Interviewer: The target is phosphoribosylglycinamide synthetase from Bifidobacterium: MNITADTANKASELRPDIDLNDPKLGLKIAAERLSIVRYVFLVQIEDGIASAAQRASLEYADAVLIGWPETDSPEVADLDDAQLKIVREHMELMEGYIGKYSQMEHDGDLDGMTDTLIRITERVAEVRRLYQPDFPLPTFAEIRRVVQDEWDEDMGKIDPREDNPTAGEIEEETESADDAAGEGDQA

The starting nanobody, numbered sequentially like the target, is: DVQLVESGGGLVQPGGSLRLSCAASGFTSGFLATGWFRQAPGKEREFIGAIYQESGFRFYAVSVKGRFTISRDNSKNTLYLQMNSLRPEDTAVYYCAAQFPDEEEGFFTQYWGQGTLVTVSS

This is the structural model for those sequences.
Amino acid sequence: MNITADTANKASELRPDIDLNDPKLGLKIAAERLSIVRYVFLVQIEDGIASAAQRASLEYADAVLIGWPETDSPEVADLDDAQLKIVREHMELMEGYIGKYSQMEHDGDLDGMTDTLIRITERVAEVRRLYQPDFPLPTFAEIRRVVQDEWDEDMGKIDPREDNPTAGEIEEETESADDAAGEGDQA
Amino acid sequence: DVQLVESGGGLVQPGGSLRLSCAASGFTSGFLATGWFRQAPGKEREFIGAIYQESGFRFYAVSVKGRFTISRDNSKNTLYLQMNSLRPEDTAVYYCAAQFPDEEEGFFTQYWGQGTLVTVSS
Repeated sequence: MNITADTANKASELRPDIDLNDPKLGLKIAAERLSIVRYVFLVQIEDGIASAAQRASLEYADAVLIGWPETDSPEVADLDDAQLKIVREHMELMEGYIGKYSQMEHDGDLDGMTDTLIRITERVAEVRRLYQPDFPLPTFAEIRRVVQDEWDEDMGKIDPREDNPTAGEIEEETESADDAAGEGDQA
Repeated sequence: DVQLVESGGGLVQPGGSLRLSCAASGFTSGFLATGWFRQAPGKEREFIGAIYQESGFRFYAVSVKGRFTISRDNSKNTLYLQMNSLRPEDTAVYYCAAQFPDEEEGFFTQYWGQGTLVTVSS
């Protein structure tokens, strides 16, 4: 068992209701939730070789979390009631995905966890985007492409370029939208 | 005890170049993501770019894309920010930040350096 009961209970204890009287609580909770869910996945795959998709899902979560602001920082926007409603909607979706993720972890469904971690990360990115509209966030597709290229070099023959790329090397010219986590209202 | 120390700041003319360093110490094994941020006087802290240790994936803010490059030297536990075609609006205190897993808390922890000043002025 890669997840202890204590770890699962701690994640459950970090899900207070969104309080519109504390307009920045969602910012704090979103980061805490994503960091726990990421850690759970890291532990789950630690004993095996991570696939390119698994590695990319972890790196996407890290990209969304890096430099996460303190709630009292001046770069954190003050949201109006309509924006706070949107934050609450993303947080509710995130919590729903976390519930599915916990079952997948129990079942050992690593492919499901990978896809669901991406969906959780996307919800958290949307919350961050509302509080920090000028913060640039990468897409999963951008990260997946770079990670896939590195993976192919490691499994094939080595002439890696990633250690010394030029600025602006990340490109998004090809992808299947079907490979991205689906945004949908599912019951 | 994780410590990040930036260096390499200074005065440079517009169009010039500068290389910043971020020396990391006091960490053990684990996943490391590192990034560069800057803060101009009276302004909010701005993300510059990040590099991820395992993949070497690099991601840059639009304001610096094409001018700034992040690299690393694992033998010295040092990350670099190469800044080219510098402009007066690049004047700021530059910080590095790193993410480490916190095994005791089951979460990660972010660490920040104290910053290095870059002034772009004629």

Designer: All structures and binding effects here are predictions, so experiments could show something different.

Interviewer: Would R58T, in CDR2, disrupt binding to the target?

Designer: Yes, predicted binding weakens. Binder Arg58 has no consistent partner on the target, and the mutant cannot be placed reliably, so contacts do not explain the loss. The starting design remains the incumbent, the best so far, on which each mutant is built.

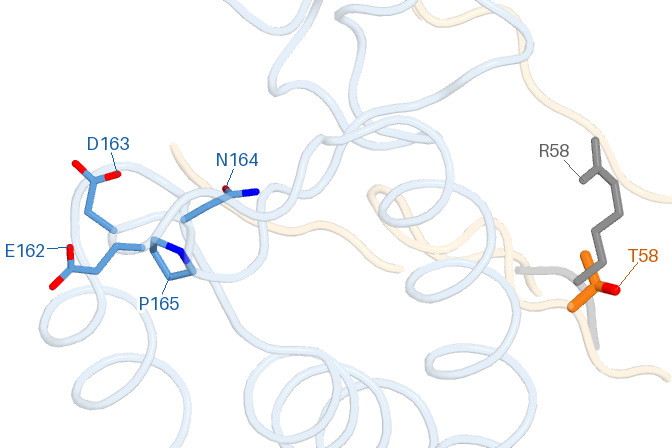
R58T near target Glu162, Asp163, Asn164 and Pro165, with the old side chain gray, the new one orange and target residues blue. Each close-up shows one of several predicted models, with close polar atoms joined by dashes; the discussion ignores those that don't recur across predictions.

Interviewer: Can the Q110H mutant, in CDR3, out-bind the incumbent?

Designer: No, it is predicted to fall short. Binder Gln110 rests against target Gly67 and hydrogen-bonds to its backbone. The mutant's placement is uncertain, but a rigid histidine ring may fail to reproduce the flexible amide's bond.

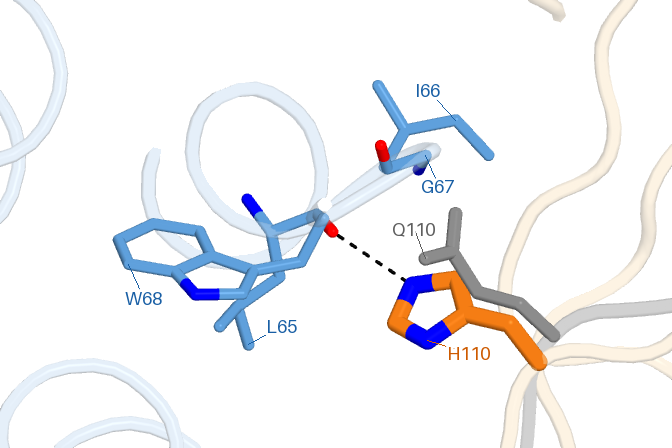
Q110H beside target Leu65, Ile66, Gly67 and Trp68.

Interviewer: If we introduce F31V, A33N and T34D in CDR1, with F108A in CDR3, should we expect improvement?

Designer: No, expect a decline. The original CDR1 residues only graze target Arg38, Asp62 and Ile66, while binder Phe108 lies against target Ser35 and Leu65. No dependable complex emerges. Losing the ring or adding polar groups near Ile66 could hurt, but the changes cannot be separated.

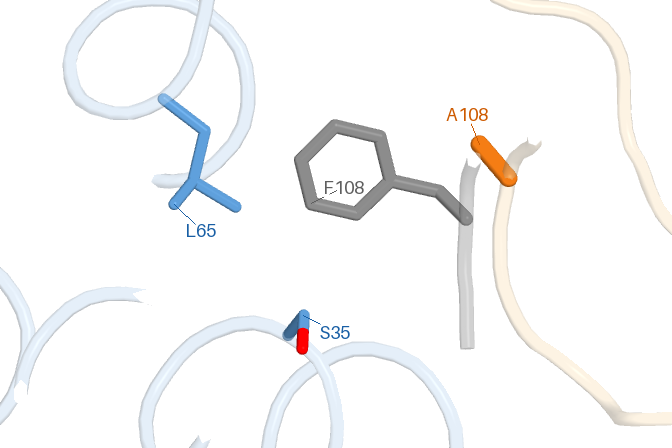
F108A near target Ser35 and Leu65, with the mutant laid onto the earlier design's pose.

Interviewer: Should Y52L, in CDR2, be avoided?

Designer: No, it greatly boosts predicted binding and gives us a new incumbent. Leucine keeps the tyrosine's contacts with target Glu59, Asp62 and Ala63 and adds Ile143. The binder shifts, so its Glu54 meets target Glu59 with a backbone hydrogen bond and its Phe57 reaches target Glu142. A smaller hydrophobic side chain may let the whole loop settle better against these helices.

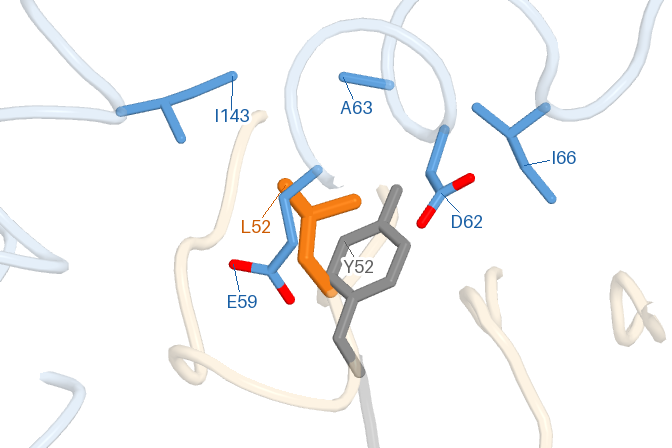
Y52L among target Glu59, Asp62, Ala63, Ile66 and Ile143.

Interviewer: Does a mutant with Q53Y, S55Y and R58Y in CDR2, plus E103A in CDR3, lose affinity?

Designer: Yes, predicted affinity falls sharply. Binder Ser55 hydrogen-bonds to target Glu59 and sits against Val147, while the other changed positions make little or no contact. A bulky tyrosine may not fit in the serine's place, though with several changes and no trustworthy structure, that is only an inference.

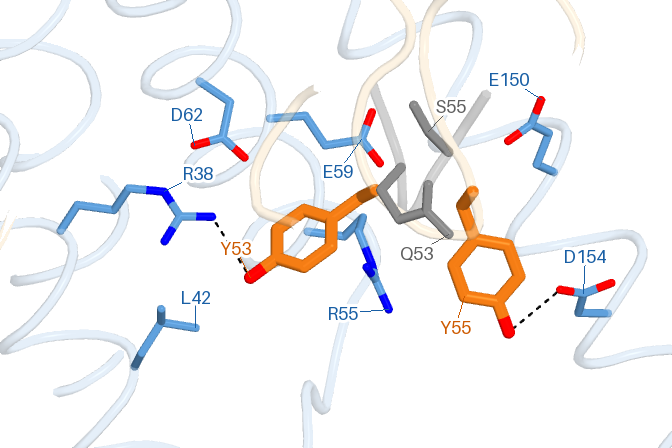
S55Y and Q53Y with target Arg38, Arg55, Glu59, Asp62 and Glu150.

Interviewer: Would E54R, in CDR2, disrupt binding?

Designer: No, modelled binding looks undisturbed, and the incumbent stays. The backbone hydrogen bond to target Glu59 survives a shift in pose. The arginine forms a salt bridge with target Asp47 but also lies against the positive target Arg55, so attraction and repulsion may cancel.

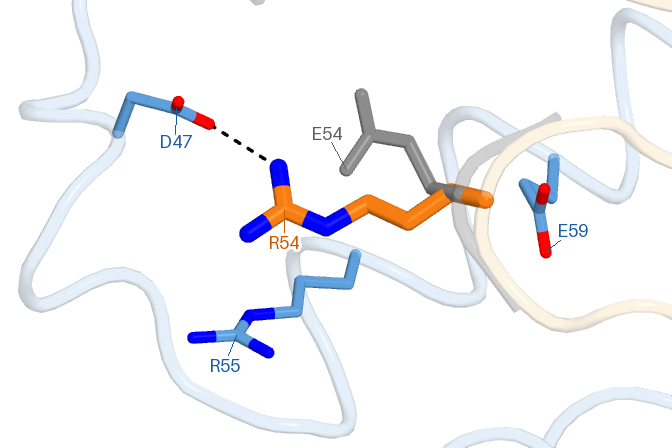
E54R beside target Asp47, Arg55 and Glu59.

Interviewer: Can the F108H mutant out-bind the incumbent?

Designer: No, the prediction is a tie. As the binder moves, histidine keeps the contact with target Leu65, trades Ser35 for Arg38 and hydrogen-bonds to Asp62. This partly polar patch seems to accept either ring.

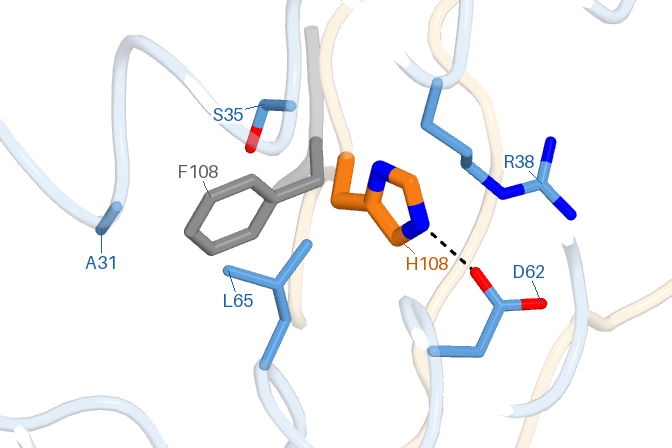
F108H among target Ser35, Arg38, Asp62 and Leu65.

Interviewer: If we introduce L32E in CDR1, should the binder improve?

Designer: No, expect no meaningful change. Binder Leu32 touches the oppositely charged target residues Arg38 and Asp62. In an adjusted pose, glutamate makes a salt bridge with Arg38, but its closeness to Asp62 plausibly offsets the benefit.

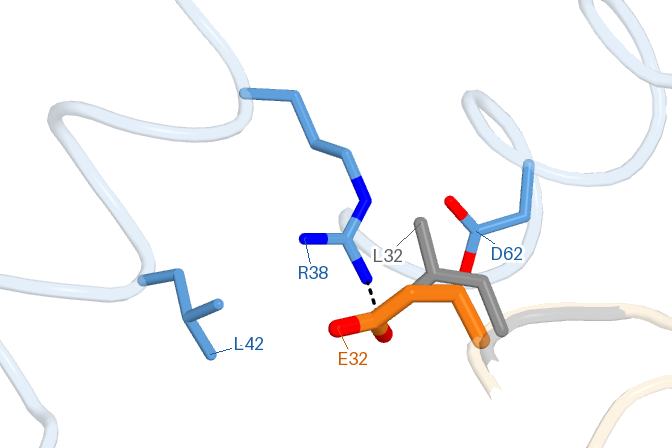
L32E with target Arg38, Leu42 and Asp62.

Interviewer: Should L32T combined with the CDR2 changes S55I, F57L and F59L be avoided?

Designer: Yes, predicted binding drops steeply. Binder Phe57 covers target Pro138, Glu142, Ile143 and Val146, while binder Phe59 covers target Ala63, Ile66, Phe135, Pro136 and Pro138. Leucines may fill this largely hydrophobic surface less well, and isoleucine lacks the serine hydroxyl that bonds to target Glu59. The mutant has no convincing placement, and no single change can be blamed.

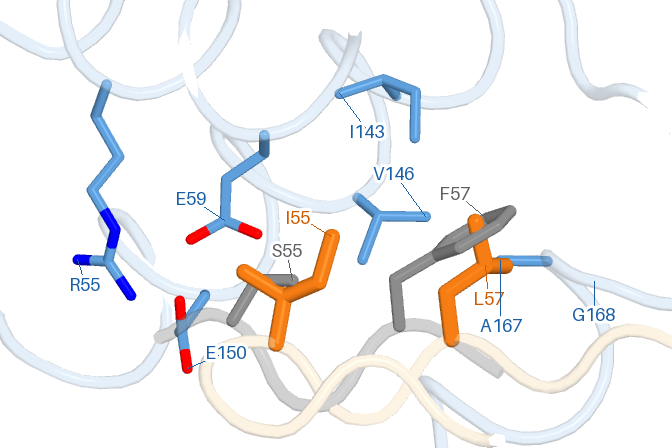
S55I and F57L near target Glu59, Ile143, Val146 and Glu150.

Interviewer: Does the E103H mutant lose affinity?

Designer: No, computed affinity is preserved. Glutamate and histidine both merely brush target Tyr39, suggesting that this CDR3 position contributes little.

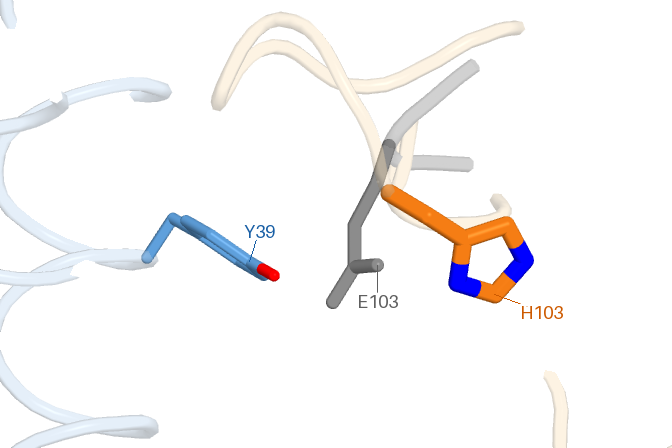
E103H beside target Tyr39.

Interviewer: Would R58T disrupt binding now that the binder carries Leu52?

Designer: No, predicted binding is about level this time. Neither residue at position 58 holds on to the target. The pose moves, with binder Phe108 gaining target Arg38 and binder Leu32 losing target Asp62. The same change hurts the starting design, so its effect appears to depend on the surrounding sequence.

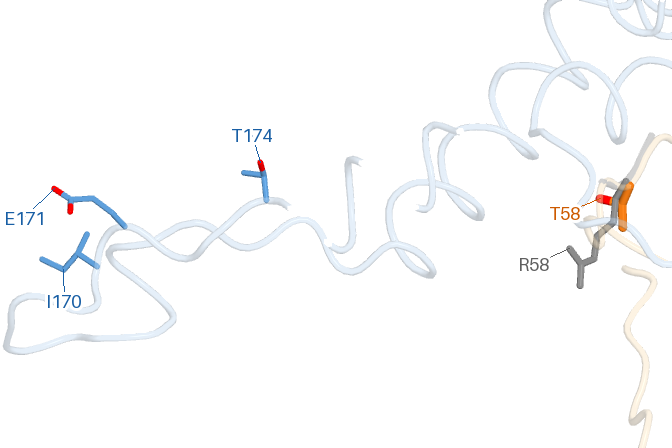
R58T near target Ile170, Glu171 and Thr174.

Interviewer: Can G56A and F57L in CDR2, with Q99L and E103S in CDR3, out-bind the incumbent?

Designer: No, that mutant is predicted to fall short. In a shifted pose, binder Leu57 keeps target Ile143 and Val146 but loses Pro138 and Glu142. Binder Gln99 hydrogen-bonds to the backbone of target Asp62 and Ile66 and contacts Leu65 and Ile66, whereas Leu99 only rests on Asp62. Binder positions 56 and 103 hardly engage. The losses at 57 or 99 could be responsible, but neither is isolated.

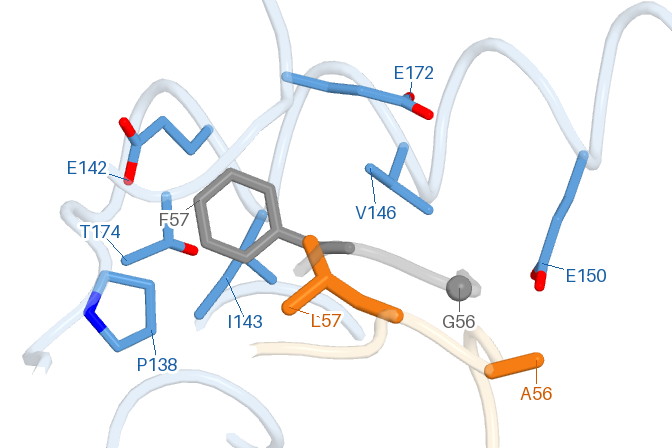
F57L and G56A with target Pro138, Glu142, Ile143, Val146 and Glu150.

Interviewer: If we introduce T34M, E54R, Q99L and F108T, should we expect improvement?

Designer: Yes, improvement is expected, and this becomes the incumbent. The binder repositions, and its Thr108 hydrogen-bonds to target Ser35, replacing the ring's packing against Ser35 and Leu65. Binder Leu99 gives up glutamine's hydrogen bonds but here lies against target Asp62, Leu65 and Ile66, the last two being natural partners for leucine. Binder Arg54 keeps the backbone bond to target Glu59, close to the like-charged target Arg55, and binder Met34 just grazes target Ile66. The credit belongs to the combination.

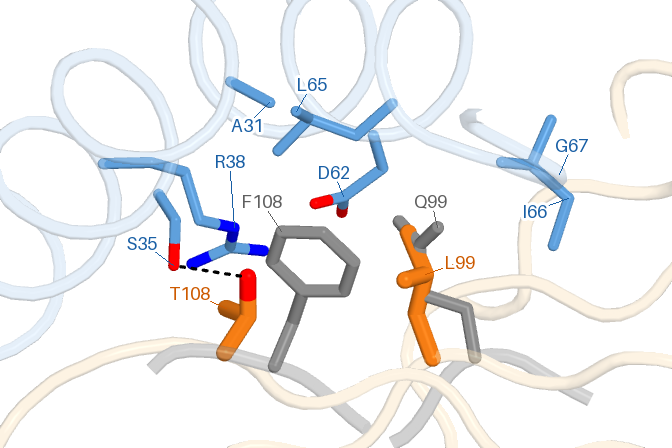
Q99L and F108T among target Ser35, Arg38, Asp62, Leu65 and Ile66.

Interviewer: Should A33S, in CDR1, be avoided?

Designer: Not necessarily; it is neutral in the predictions and is not carried forward. Alanine skims target Asp62 and Ile66, while serine hydrogen-bonds to Asp62. As the pose adjusts, binder Gln53 bonds to target Arg38 and touches Glu59, and binder Phe37 reaches target Ile66. However, binder Leu32 leaves target Arg38, and binder Gln110 loses its bond to the backbone of target Trp68. The gains and losses seem to balance.

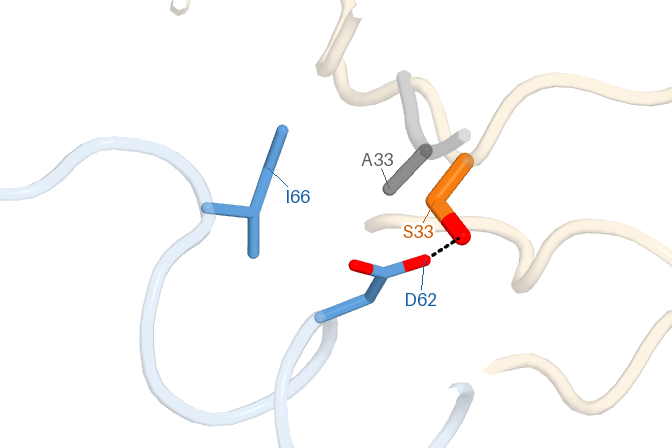
A33S beside target Asp62 and Ile66.

Interviewer: Does this incumbent lose affinity with R58T?

Designer: No, predicted affinity holds. Binder Arg58 has only glancing contact with target Thr174, Asp179 and Gly182, and threonine has no lasting partner, so there is apparently little to lose.

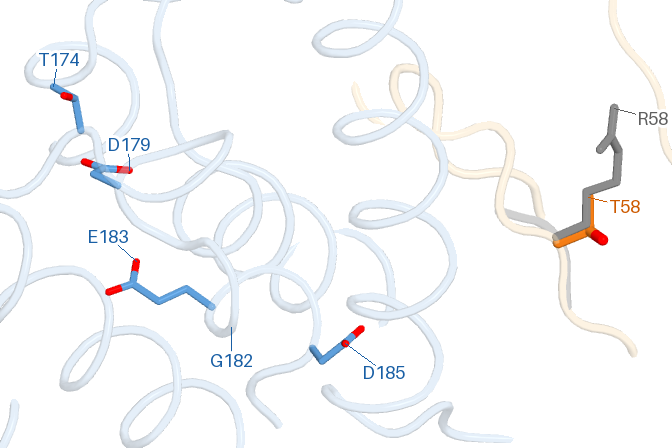
R58T near target Thr174, Asp179 and Gly182.

Interviewer: Would R54G disrupt binding?

Designer: No, computed binding looks much the same. Glycine only skirts target Glu59 and Glu150, giving up the arginine's packing and backbone hydrogen bond. The shifted binder also loses the salt bridge from its framework Arg45 to target Glu75. Relief from repulsion by target Arg55 may compensate.

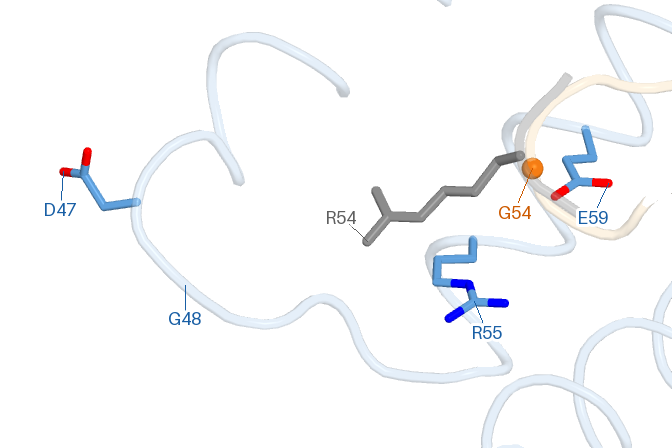
R54G with target Asp47, Gly48, Arg55 and Glu59.

Interviewer: Can L32R and G35V in CDR1, with L52R and F59I in CDR2, out-bind the incumbent?

Designer: No, it is predicted to fall far short. No reliable complex emerges, so the old contacts are the only guide. Arginine at binder position 32 could repel target Arg38, and at 52 it puts a long, charged chain where leucine meets target Ala63 and Ile143. Valine adds bulk near target Ile66, and F59I removes the ring from target Ala63, Phe135 and Pro138. Any of these might contribute.

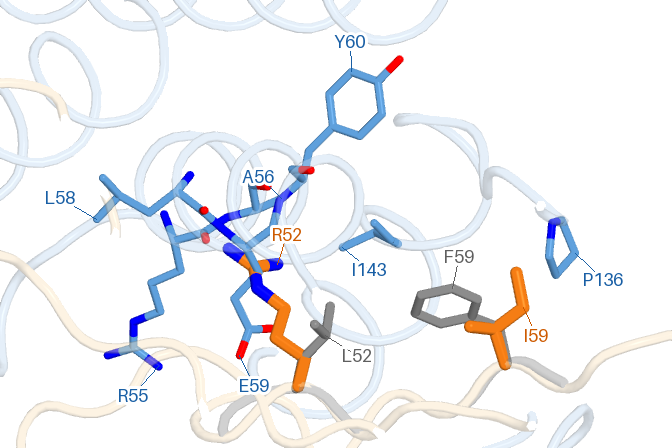
L52R and F59I near target Glu59, Tyr60, Pro136 and Ile143, with the mutant laid onto the earlier design's pose.

Interviewer: Which design comes out best overall?

Designer: The one carrying T34M, Y52L, E54R, Q99L and F108T. It is predicted to bind far better than the start, with a confidently modelled interface. Its sequence is: DVQLVESGGGLVQPGGSLRLSCAASGFTSGFLAMGWFRQAPGKEREFIGAILQRSGFRFYAVSVKGRFTISRDNSKNTLYLQMNSLRPEDTAVYYCAALFPDEEEGFTTQYWGQGTLVTVSS

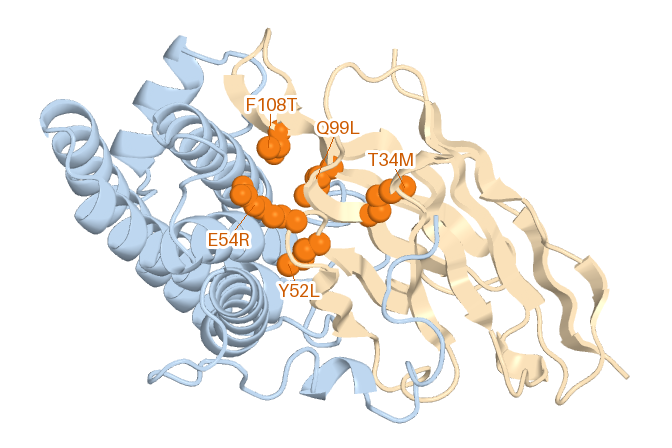
The final complex, with the target pale blue, the binder pale orange and the side chains that differ from the start as orange spheres.

Interviewer: What does this target want from a binder?

Designer: The predictions favor a CDR2 that combines hydrophobic packing with hydrogen bonds to target Glu59. Leucine at binder position 52, against target Ala63 and Ile143, has the clearest support. Beside it, the favored design keeps a small Ser55 for target Glu59, and aromatic Phe57 and Phe59 over target Phe135, Pro138, Ile143 and Val146.

In CDR3, they favor Gln110 bonding to the backbone of target Gly67 and Trp68. Hydrophobic Leu99 against target Leu65 and Ile66, and polar Thr108 at target Ser35, are supported as part of a set with binder Met34 and Arg54. The framework takes part too, with Phe37 and Trp112 on target Gly67, Phe47 on target Phe135 and Pro136, and Arg45 paired with target Glu75.

The predictions argue against histidine at binder position 110. Less certainly, because these come in combinations, they also disfavor bulk at 55, arginine at 52 and loss of the rings at 57 and 59. A new salt bridge from position 32 or 54 brings no predicted gain on its own, probably because a like charge sits nearby on the target.